A proline set within a helix, with a pair of leucines about one turn before it, marks the binding site on this target, a winged helix-turn-helix transcriptional regulator from an unclassified Nakamurella. The structures and binding effects described here all come from computation, and none has been measured in a laboratory.

Target sequence: MNPAEWISGDEGAVWVAYQRGSQLLERVIDQHLRESADLSHPEFEILSRLAAAPDGRLRMGALAALLVSPKTRLNYQINQLVARGLVTREPHPTDRRGLNTVITGEGTRVFLLAVPGLVQTVRAHVFGILTPGERSSLHTIMARIADNIDPGACL

Starting minibinder: MTPEEVEARIAGRAVPDMSDEDVKRMVLDFARAYGFSPEEVQALADLSADILRELFRFLARRLQ

This is the structural model for those sequences.
């Protein structure tokens, strides 16, 4: 059953457009990343967060929070990246029970290789077709939704 | 330039003190040193100055 049929009027149309638009965008991003860098979109996001970290390392809990991802799915994705030599796991220096996920030099190279095509894809399919006002509205809308679900979440 | 020489020039650099031209040059030098094709280097070169600064910041932190 299509959820739009039990949500009447303009709400249903908006919901269908949101779902279809986001699904198509994800497919295009994922396809581009696979072609350019042999990465899934979630794998790229892991590398991105590690690259942004001051020393290229984050604990599982921090990654899961930043990516809004269940730890079990994240652990599987990290294992795939380890197998490719793009990240490693290291003992946390102050918590012997914890492990850091650490981006490698090869992971940094693959991340750098992937960035231009990702940027071009997002500009071509999202920001290049929106007016400045539409970009501002999209930001406000999605920020309100996120804050309602998870108040105080870091953006 | 060798990968080691490019990394030494990038490591620990303070991004706000660098011109957009210098940031771009160092990101492209890194890519060339690590074997990016001319097409891949050009794709990086076409990025905005803001994105190139973020990439340089990542490289500088990673290499420190």
């Amino acid at each position: 059953m299509n959820p739009a049929e039990w949500i009447s009027g303009d709400e249903g149309a908006v919901w269908v457009a949101y779902q279809r638009g986001s699904q198509l965008l994800e497919r295009v991003i994922d396809q581009h990343l696979r072609e350019s860098a042999d990465l899934s979109h979630p794998e790229f996001e892991i590398l991105s967060r590690l690259a942004a970290a001051p020393d290229g390392r984050l604990r599982m809990g921090a990654l899961a929070a930043l990516l809004v991802s269940p730890k079990t799915r994240l652990n599987y994705q990290i294992n795939q990246l380890v197998a490719r030599g793009l990240v490693t796991r290291e003992p946390h220096p102050t918590d012997r029970r914890g492990l850091n996920t650490v981006i490698t030099g090869e992971g940094t190279r693959v991340f750098l290789l992937a960035v231009p095509g990702l940027v071009q894809t997002v500009r071509a399919h999202v920001f290049g077709i929106l007016t400045p006002g539409e970009r501002s509205s999209l930001h406000t809308i999605m920020a309100r939704i996120a804050d309602n679900i998870d108040p105080g979440a870091c953006l | 330039m060798t990968p080691e020489e490019v990394e030494a020039r990038i490591a620990g650099r303070a991004v706000p003190d660098m011109s957009d031209e210098d940031v771009k040059r160092m990101v492209l030098d890194f890519a060339r040193a690590y074997g990016f094709s001319p097409e891949e280097v050009q794709a990086l070169a076409d990025l905005s100055a803001d994105i190139l600064r973020e990439l340089f910041r990542f490289l500088a932190r990673r290499l420190q």

The proline is the target's P116, and the leucines are L112 and L113. The 64-residue binder lies across them, reaching the target's V119 on one side and A51 and A52 on another. Each step mutates the parent sequence, meaning the best design so far, and is compared with it.

## Step 1: V27L/S48D

The binder's V27, in helix 2, has no consistent target contact, and its loop residue S48 only grazes the target's R123. What does V27L/S48D do?

Result: The pair is predicted to be beneficial and becomes the parent sequence. D48 forms a salt bridge with R123 and L27 brushes the target's L112, although the binder's R61 loses its hydrogen bond to the A52 backbone. The charge pairing is the likelier source of the gain, but neither mutation is tested alone.

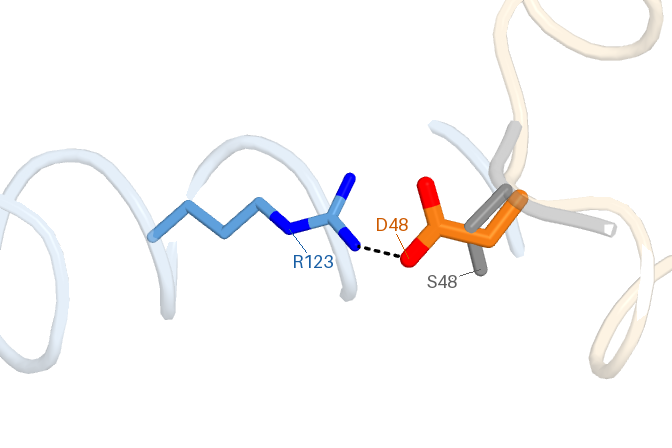
S48D beside the target's R123, with the old side chain in gray, the new one in orange and the target in blue. Throughout, dashed lines are the polar contacts of just the one model drawn; only those that persist from model to model count as bonds in the text.

## Step 2: L44F/R62N

L44, in the binder's helix 3, rests on the target's P116, while R62, in helix 4, lies against G56 and I103. How does L44F/R62N compare?

Result: It is expected to reduce affinity. F44 adds the target's L113, and N62 meets T108 and hydrogen-bonds to the A51 backbone. However, the binder's F36 leaves R109 and L112, and its E40 leaves L113, losses that may outweigh the additions.

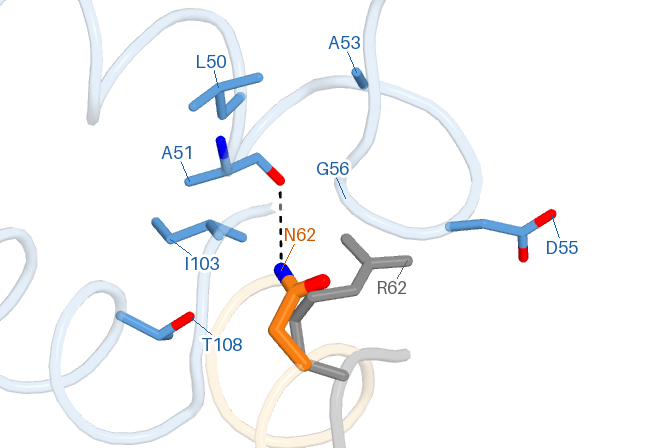
R62N among target residues including A51, G56, I103 and T108.

## Step 3: A43W/D48E

The binder's small A43, in helix 3, touches the target's P116, and its D48 pairs with R123. Is there room for the larger side chains of A43W/D48E?

Result: This is a large predicted loss, and the binder cannot be placed reliably. Tryptophan may crowd the proline, or the longer acid may misalign the salt bridge.

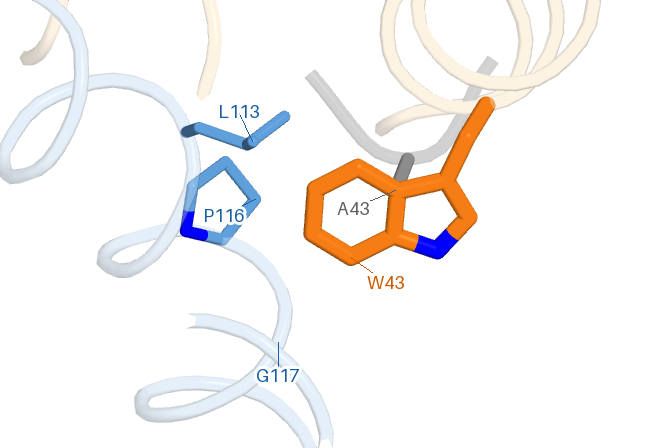
A43W near the target's L113, P116 and G117.

## Step 4: L27F/R61M

The binder's L27 skims the target's L112, and its R61, in helix 4, now hydrogen-bonds to the backbone of A51 and P54. What follows from L27F/R61M?

Result: The variant falls far behind in the prediction, with no trustworthy binding arrangement. Methionine cannot supply arginine's hydrogen bonds, and phenylalanine could disturb the binder's own packing, but no contacts are available to settle the cause.

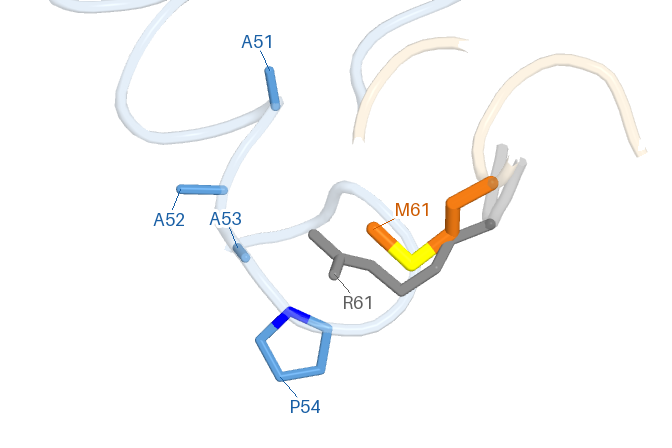
R61M beside the target's A51, A52, A53 and P54.

## Step 5: F30Y/I51G

F30, in the binder's helix 2, covers the target's L112, and I51, in helix 4, covers V119. How does F30Y/I51G fare?

Result: It is predicted to bind much more weakly. Y30 stays on L112, whereas G51 makes no lasting contact. Glycine removes a hydrophobic side chain and tends to loosen helices, making it the more plausible cause.

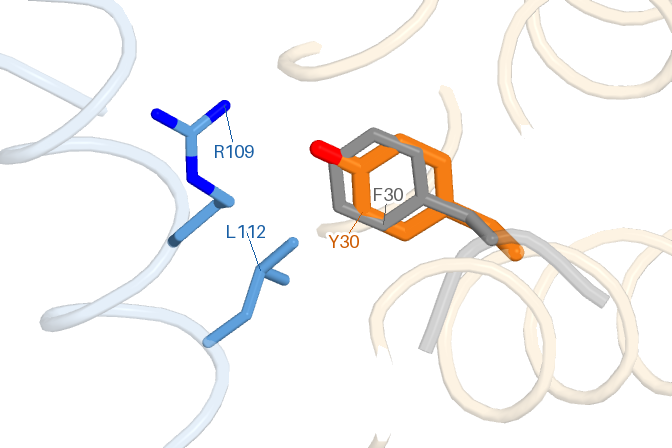
F30Y with the target's R109 and L112.

## Step 6: F36L/F58Y

The binder's loop residue F36 sits against the target's R109, L112 and L113. Its F58, in helix 4, meets A51, I103, T108 and F111. What happens with F36L/F58Y?

Result: The pair is expected to enhance affinity and joins the parent sequence. L36 keeps the same partners. Y58 moves against the target's S48 and A52, hydrogen-bonding to both the side chain and backbone of that serine. The binder's Y34 gains G105 and T108, and its R62 bonds backbone to backbone with A52, though its L55 leaves L112. A well-placed hydroxyl and a more compact residue 36 could both contribute.

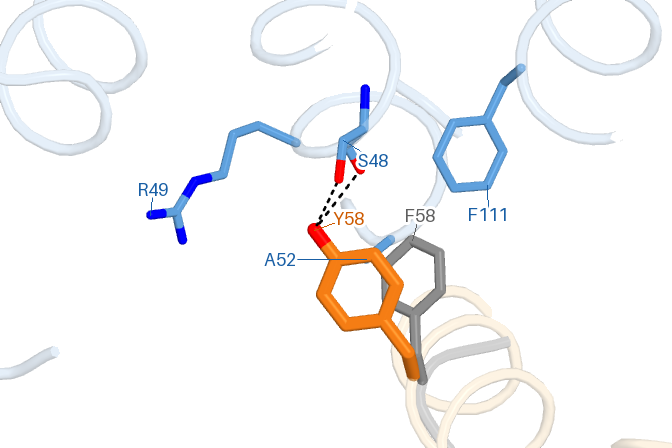
F58Y with the target's S48, R49, A52 and F111, the old binder overlaid on the new pose.

## Step 7: A31Y/L36R

A31, in the binder's helix 2, just reaches the target's L112, while L36 spans R109, L112 and L113. Does A31Y/L36R change the balance?

Result: The change is predicted to be neutral, so the parent sequence stays. The binder shifts, with Y31 lying on the target's L112, L113 and P116 and hydrogen-bonding to the L112 backbone. R36 retains only L113 and bonds to its backbone, while the binder's F30 trades L112 for L113. Gains and losses appear to cancel.

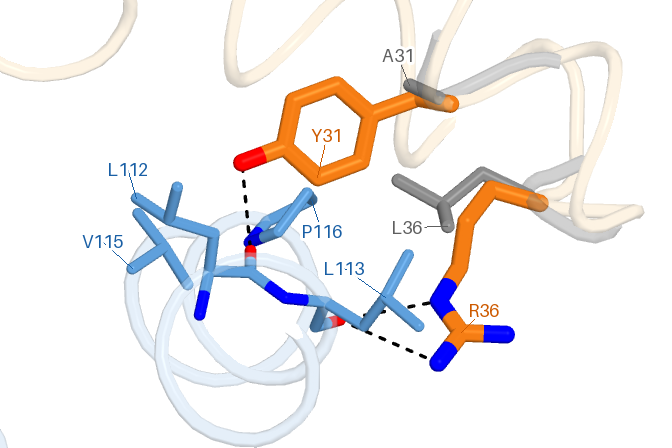
A31Y/L36R along the target's L112, L113, V115 and P116, with the old binder superimposed on the new pose.

## Step 8: I51V/R61L

The binder's I51 contacts the target's V119 and R123, and its R61 now only brushes A52. What is the effect of I51V/R61L?

Result: The variant comes out about level in the prediction and is not kept. V51 still covers V119, and L61 grazes A52 as arginine did. This suggests that a smaller branched side chain suffices at 51 and that R61 contributes little in this parent.

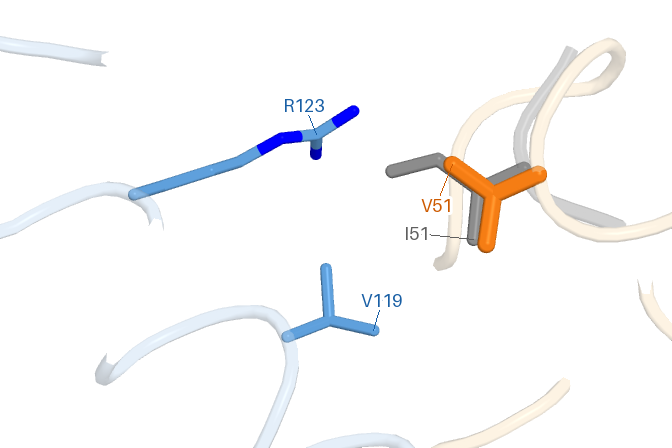
I51V next to the target's V119 and R123.

## Step 9: L47F/L59I

The binder's loop residue L47 lies on the target's P116 and V119, and L59, in helix 4, lies on A51. Where does L47F/L59I leave the design?

Result: It is predicted to be deleterious. F47 keeps P116 but exchanges V119 for G117 and Q120, and I59 makes only glancing contacts. The binder's A43 leaves P116 and the D48 salt bridge disappears, so the ring may be displacing its neighbours.

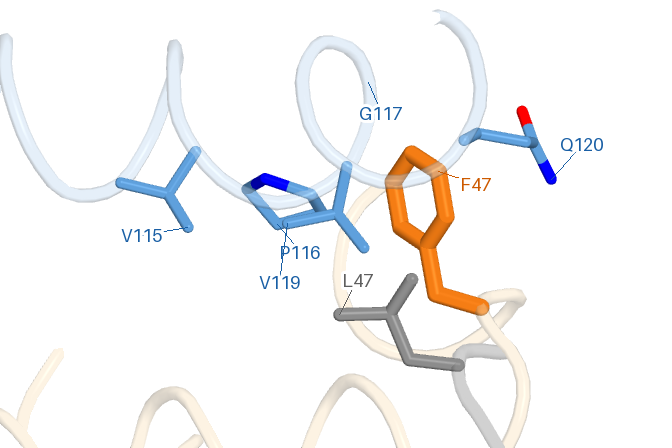
L47F near the target's P116, G117, V119 and Q120.

## Step 10: Y34K/L44F

Y34, in the binder's helix 2, rests on the target's G105 and T108, and L44 rests on P116. How does the site respond to Y34K/L44F?

Result: Affinity is expected to drop sharply. K34 touches the target's L113 but brings its positive charge close to R109. F44 spreads over L112, L113 and P116, yet the binder moves and Y58 loses its bond to the backbone of the target's S48. Charge repulsion and the missing tyrosine ring are plausible causes, though L44F may share the blame.

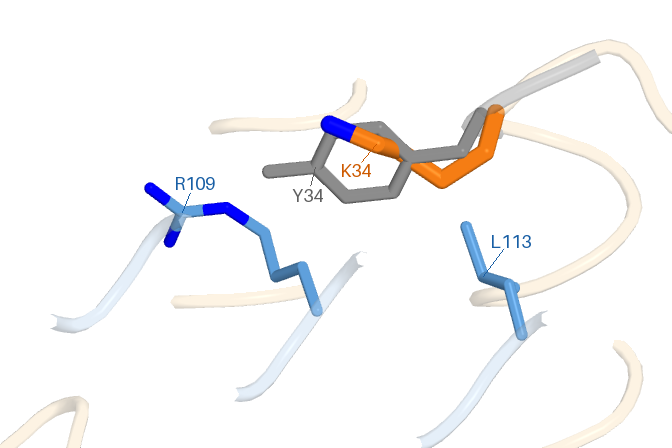
Y34K with the target's R109 and L113, the old binder overlaid on the new pose.

## Step 11: L55F/R61L

L55, in the binder's helix 4, nestles against the target's F111 and V115, while R61 skims A52. What does L55F/R61L bring?

Result: The pair comes out far behind in the prediction. F55 lies on the target's L112, V115 and P116, and L61 loses touch. The binder repositions, pulling Y34 off G105 and T108 and L36 off R109. Since R61L was tolerated in step 8, the bulk of F55 is the stronger suspect.

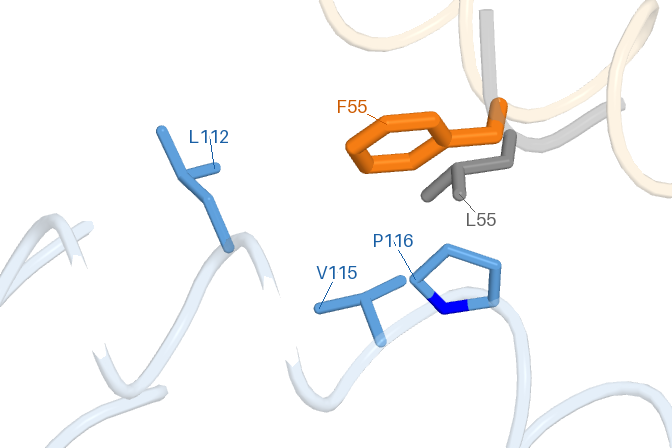
L55F with the target's L112, V115 and P116, the old binder superimposed on the new pose.

## Step 12: Y34I/L55Q

In the parent sequence, Y34 covers the target's G105 and T108, and L55 covers F111 and V115. How does Y34I/L55Q perform?

Result: A large loss is predicted. I34 moves to the target's R109, and Q55 gives up its hydrophobic partners to hydrogen-bond with the target's S48. In the shifted complex, the binder's L36 leaves R109 and L112, and its L47 leaves P116. The new bond probably cannot repay so much lost packing.

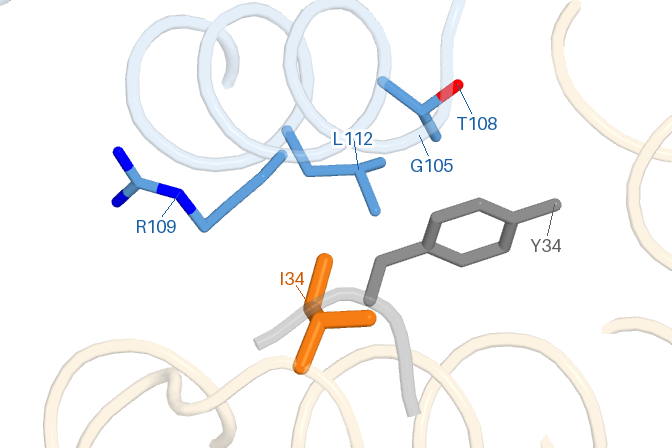
Y34I near the target's G105, T108, R109 and L112.

## Step 13: L36E/R61T

The binder's L36 touches the target's R109 as well as L112 and L113, and its R61 lightly meets A52. What comes of L36E/R61T?

Result: This variant is predicted to bind more weakly. E36 forms no salt bridge with R109 and keeps only L113, while T61 has no stable partner. The binder slides, taking Y34 away from G105 and T108. A carboxylate is probably a poor cover for the target's leucines.

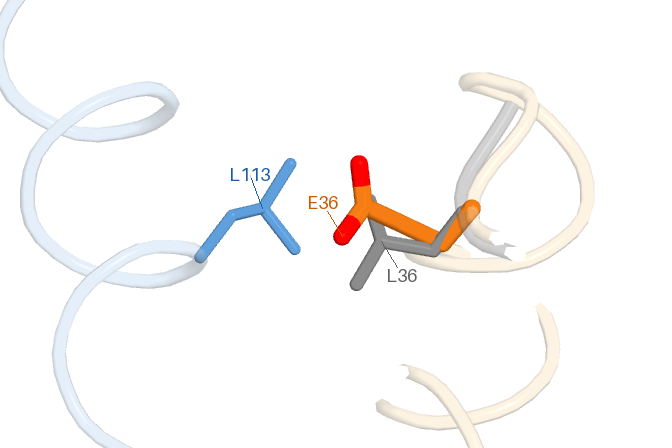
L36E beside the target's L113, with the old binder overlaid on the new pose.

## Step 14: L36F/L47Y

The binder's loops place L36 on the target's R109, L112 and L113, and L47 on P116 and V119. What if both become aromatic, in L36F/L47Y?

Result: The pair is predicted to be strongly deleterious, and the binder's position becomes uncertain. Crowding at 47 would fit step 9, but either ring could be responsible.

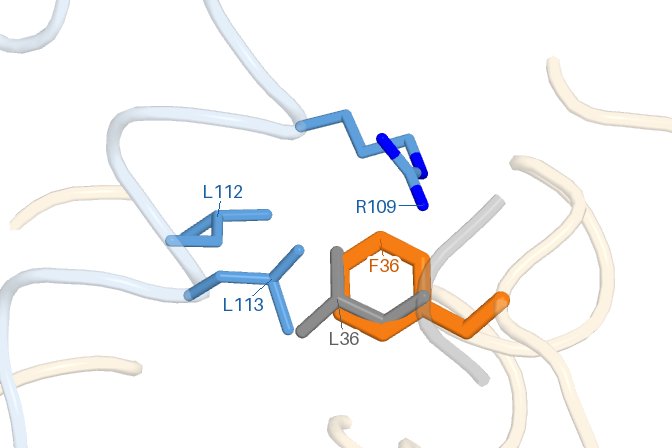
L36F with the target's R109, L112 and L113.

## Step 15: L36M/L55Y

L36 lies on the target's R109 and leucine pair, and the binder's L55 meets F111 and V115. How does L36M/L55Y measure up?

Result: Much weaker binding is predicted, with no dependable model of the complex. Phenylalanine, glutamine and now tyrosine at 55 all accompany large losses, hinting that leucine's size and nonpolar character both matter, though methionine's share is unknown.

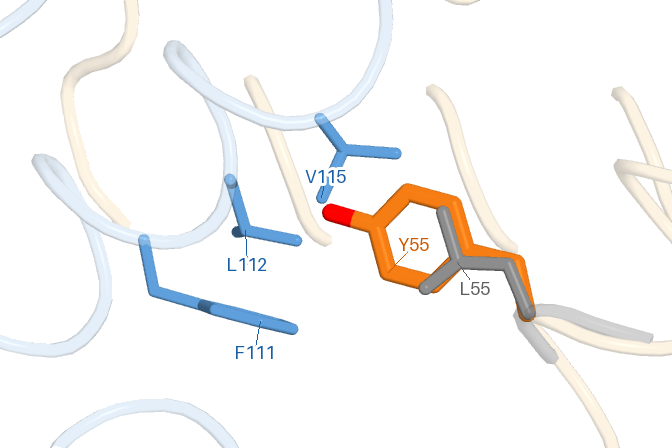
L55Y with the target's F111, L112 and V115, the variant laid over the parent's pose.

## Step 16: A31V/L44Y

The binder's A31 makes marginal contact with the target's L112, and its L44 sits on P116. What does A31V/L44Y do here?

Result: It is a predicted gain and becomes the parent sequence. V31 settles on L112, which the binder's Y34 also reaches, although L55 leaves F111. Y44 covers L112, V115 and P116 and hydrogen-bonds to the L112 backbone. Phenylalanine could not make that bond in steps 2 and 10, so the hydroxyl may matter, but the accompanying mutations differ.

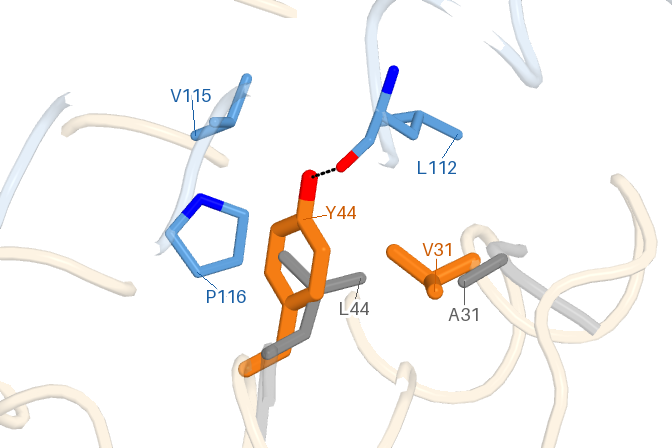
A31V/L44Y with the target's L112, V115 and P116.

## Step 17: L36F/R57Q

The binder's L36 still meets the target's R109, L112 and L113, while R57, in helix 4, has no regular target contact. What is the outcome of L36F/R57Q?

Result: The pair is expected to reduce affinity greatly and is not kept. F36 has the same partners as leucine, and Q57 stays clear of the target. The binder's R62 loses its bond to the A51 backbone but gains one to T108. These contacts do not explain so large a loss.

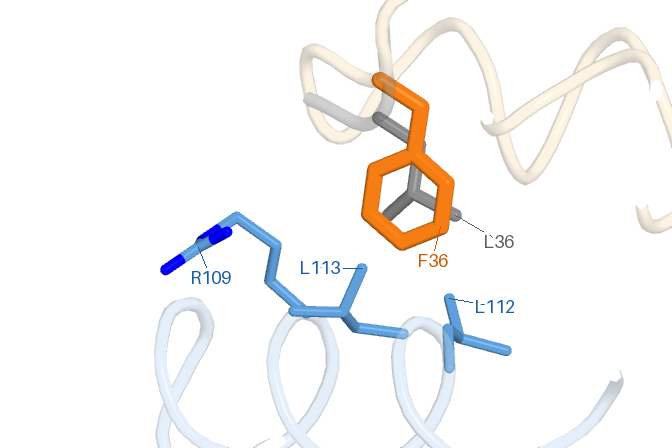
L36F beside the target's R109, L112 and L113.

## The final design

The best design comes from step 16 and carries V27L/A31V/F36L/L44Y/S48D/F58Y. It is predicted to bind far more tightly than the starting binder, with a confidently modelled interface.

Final sequence: MTPEEVEARIAGRAVPDMSDEDVKRMLLDFVRAYGLSPEEVQAYADLDADILRELFRYLARRLQ

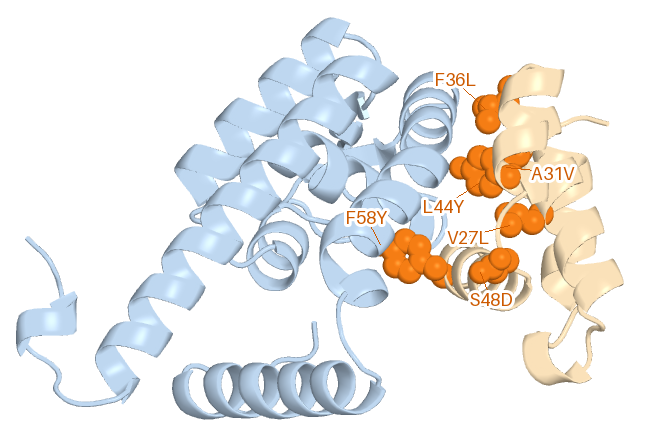
The whole final complex, with the target pale blue, the binder pale orange and side chains that differ from the start as orange spheres.

## What this target wants

The predictions favor hydrophobic cover along the target's helix from L112 to V119. The binder's F30, V31, Y34 and L36 gather around L112, with Y34 also reaching G105 and T108. A43 and Y44 meet P116, L55 meets V115, and I51 meets V119, where valine also appears adequate.

They also favor polar groups with a definite partner: the binder's D48 for R123, the Y44 hydroxyl for the L112 backbone, and the Y58 hydroxyl for the target's S48. The binder's R62 holds the backbone around A51 and A52, while position 61 seems more forgiving in the later designs.

The predictions argue against aromatic rings at binder positions 43, 47 and 55, glutamine at 55, glycine at 51, glutamate or a return to phenylalanine at 36, and lysine or isoleucine in place of Y34 near the target's R109. Every mutation was tested in a pair, so each of these preferences remains an inference.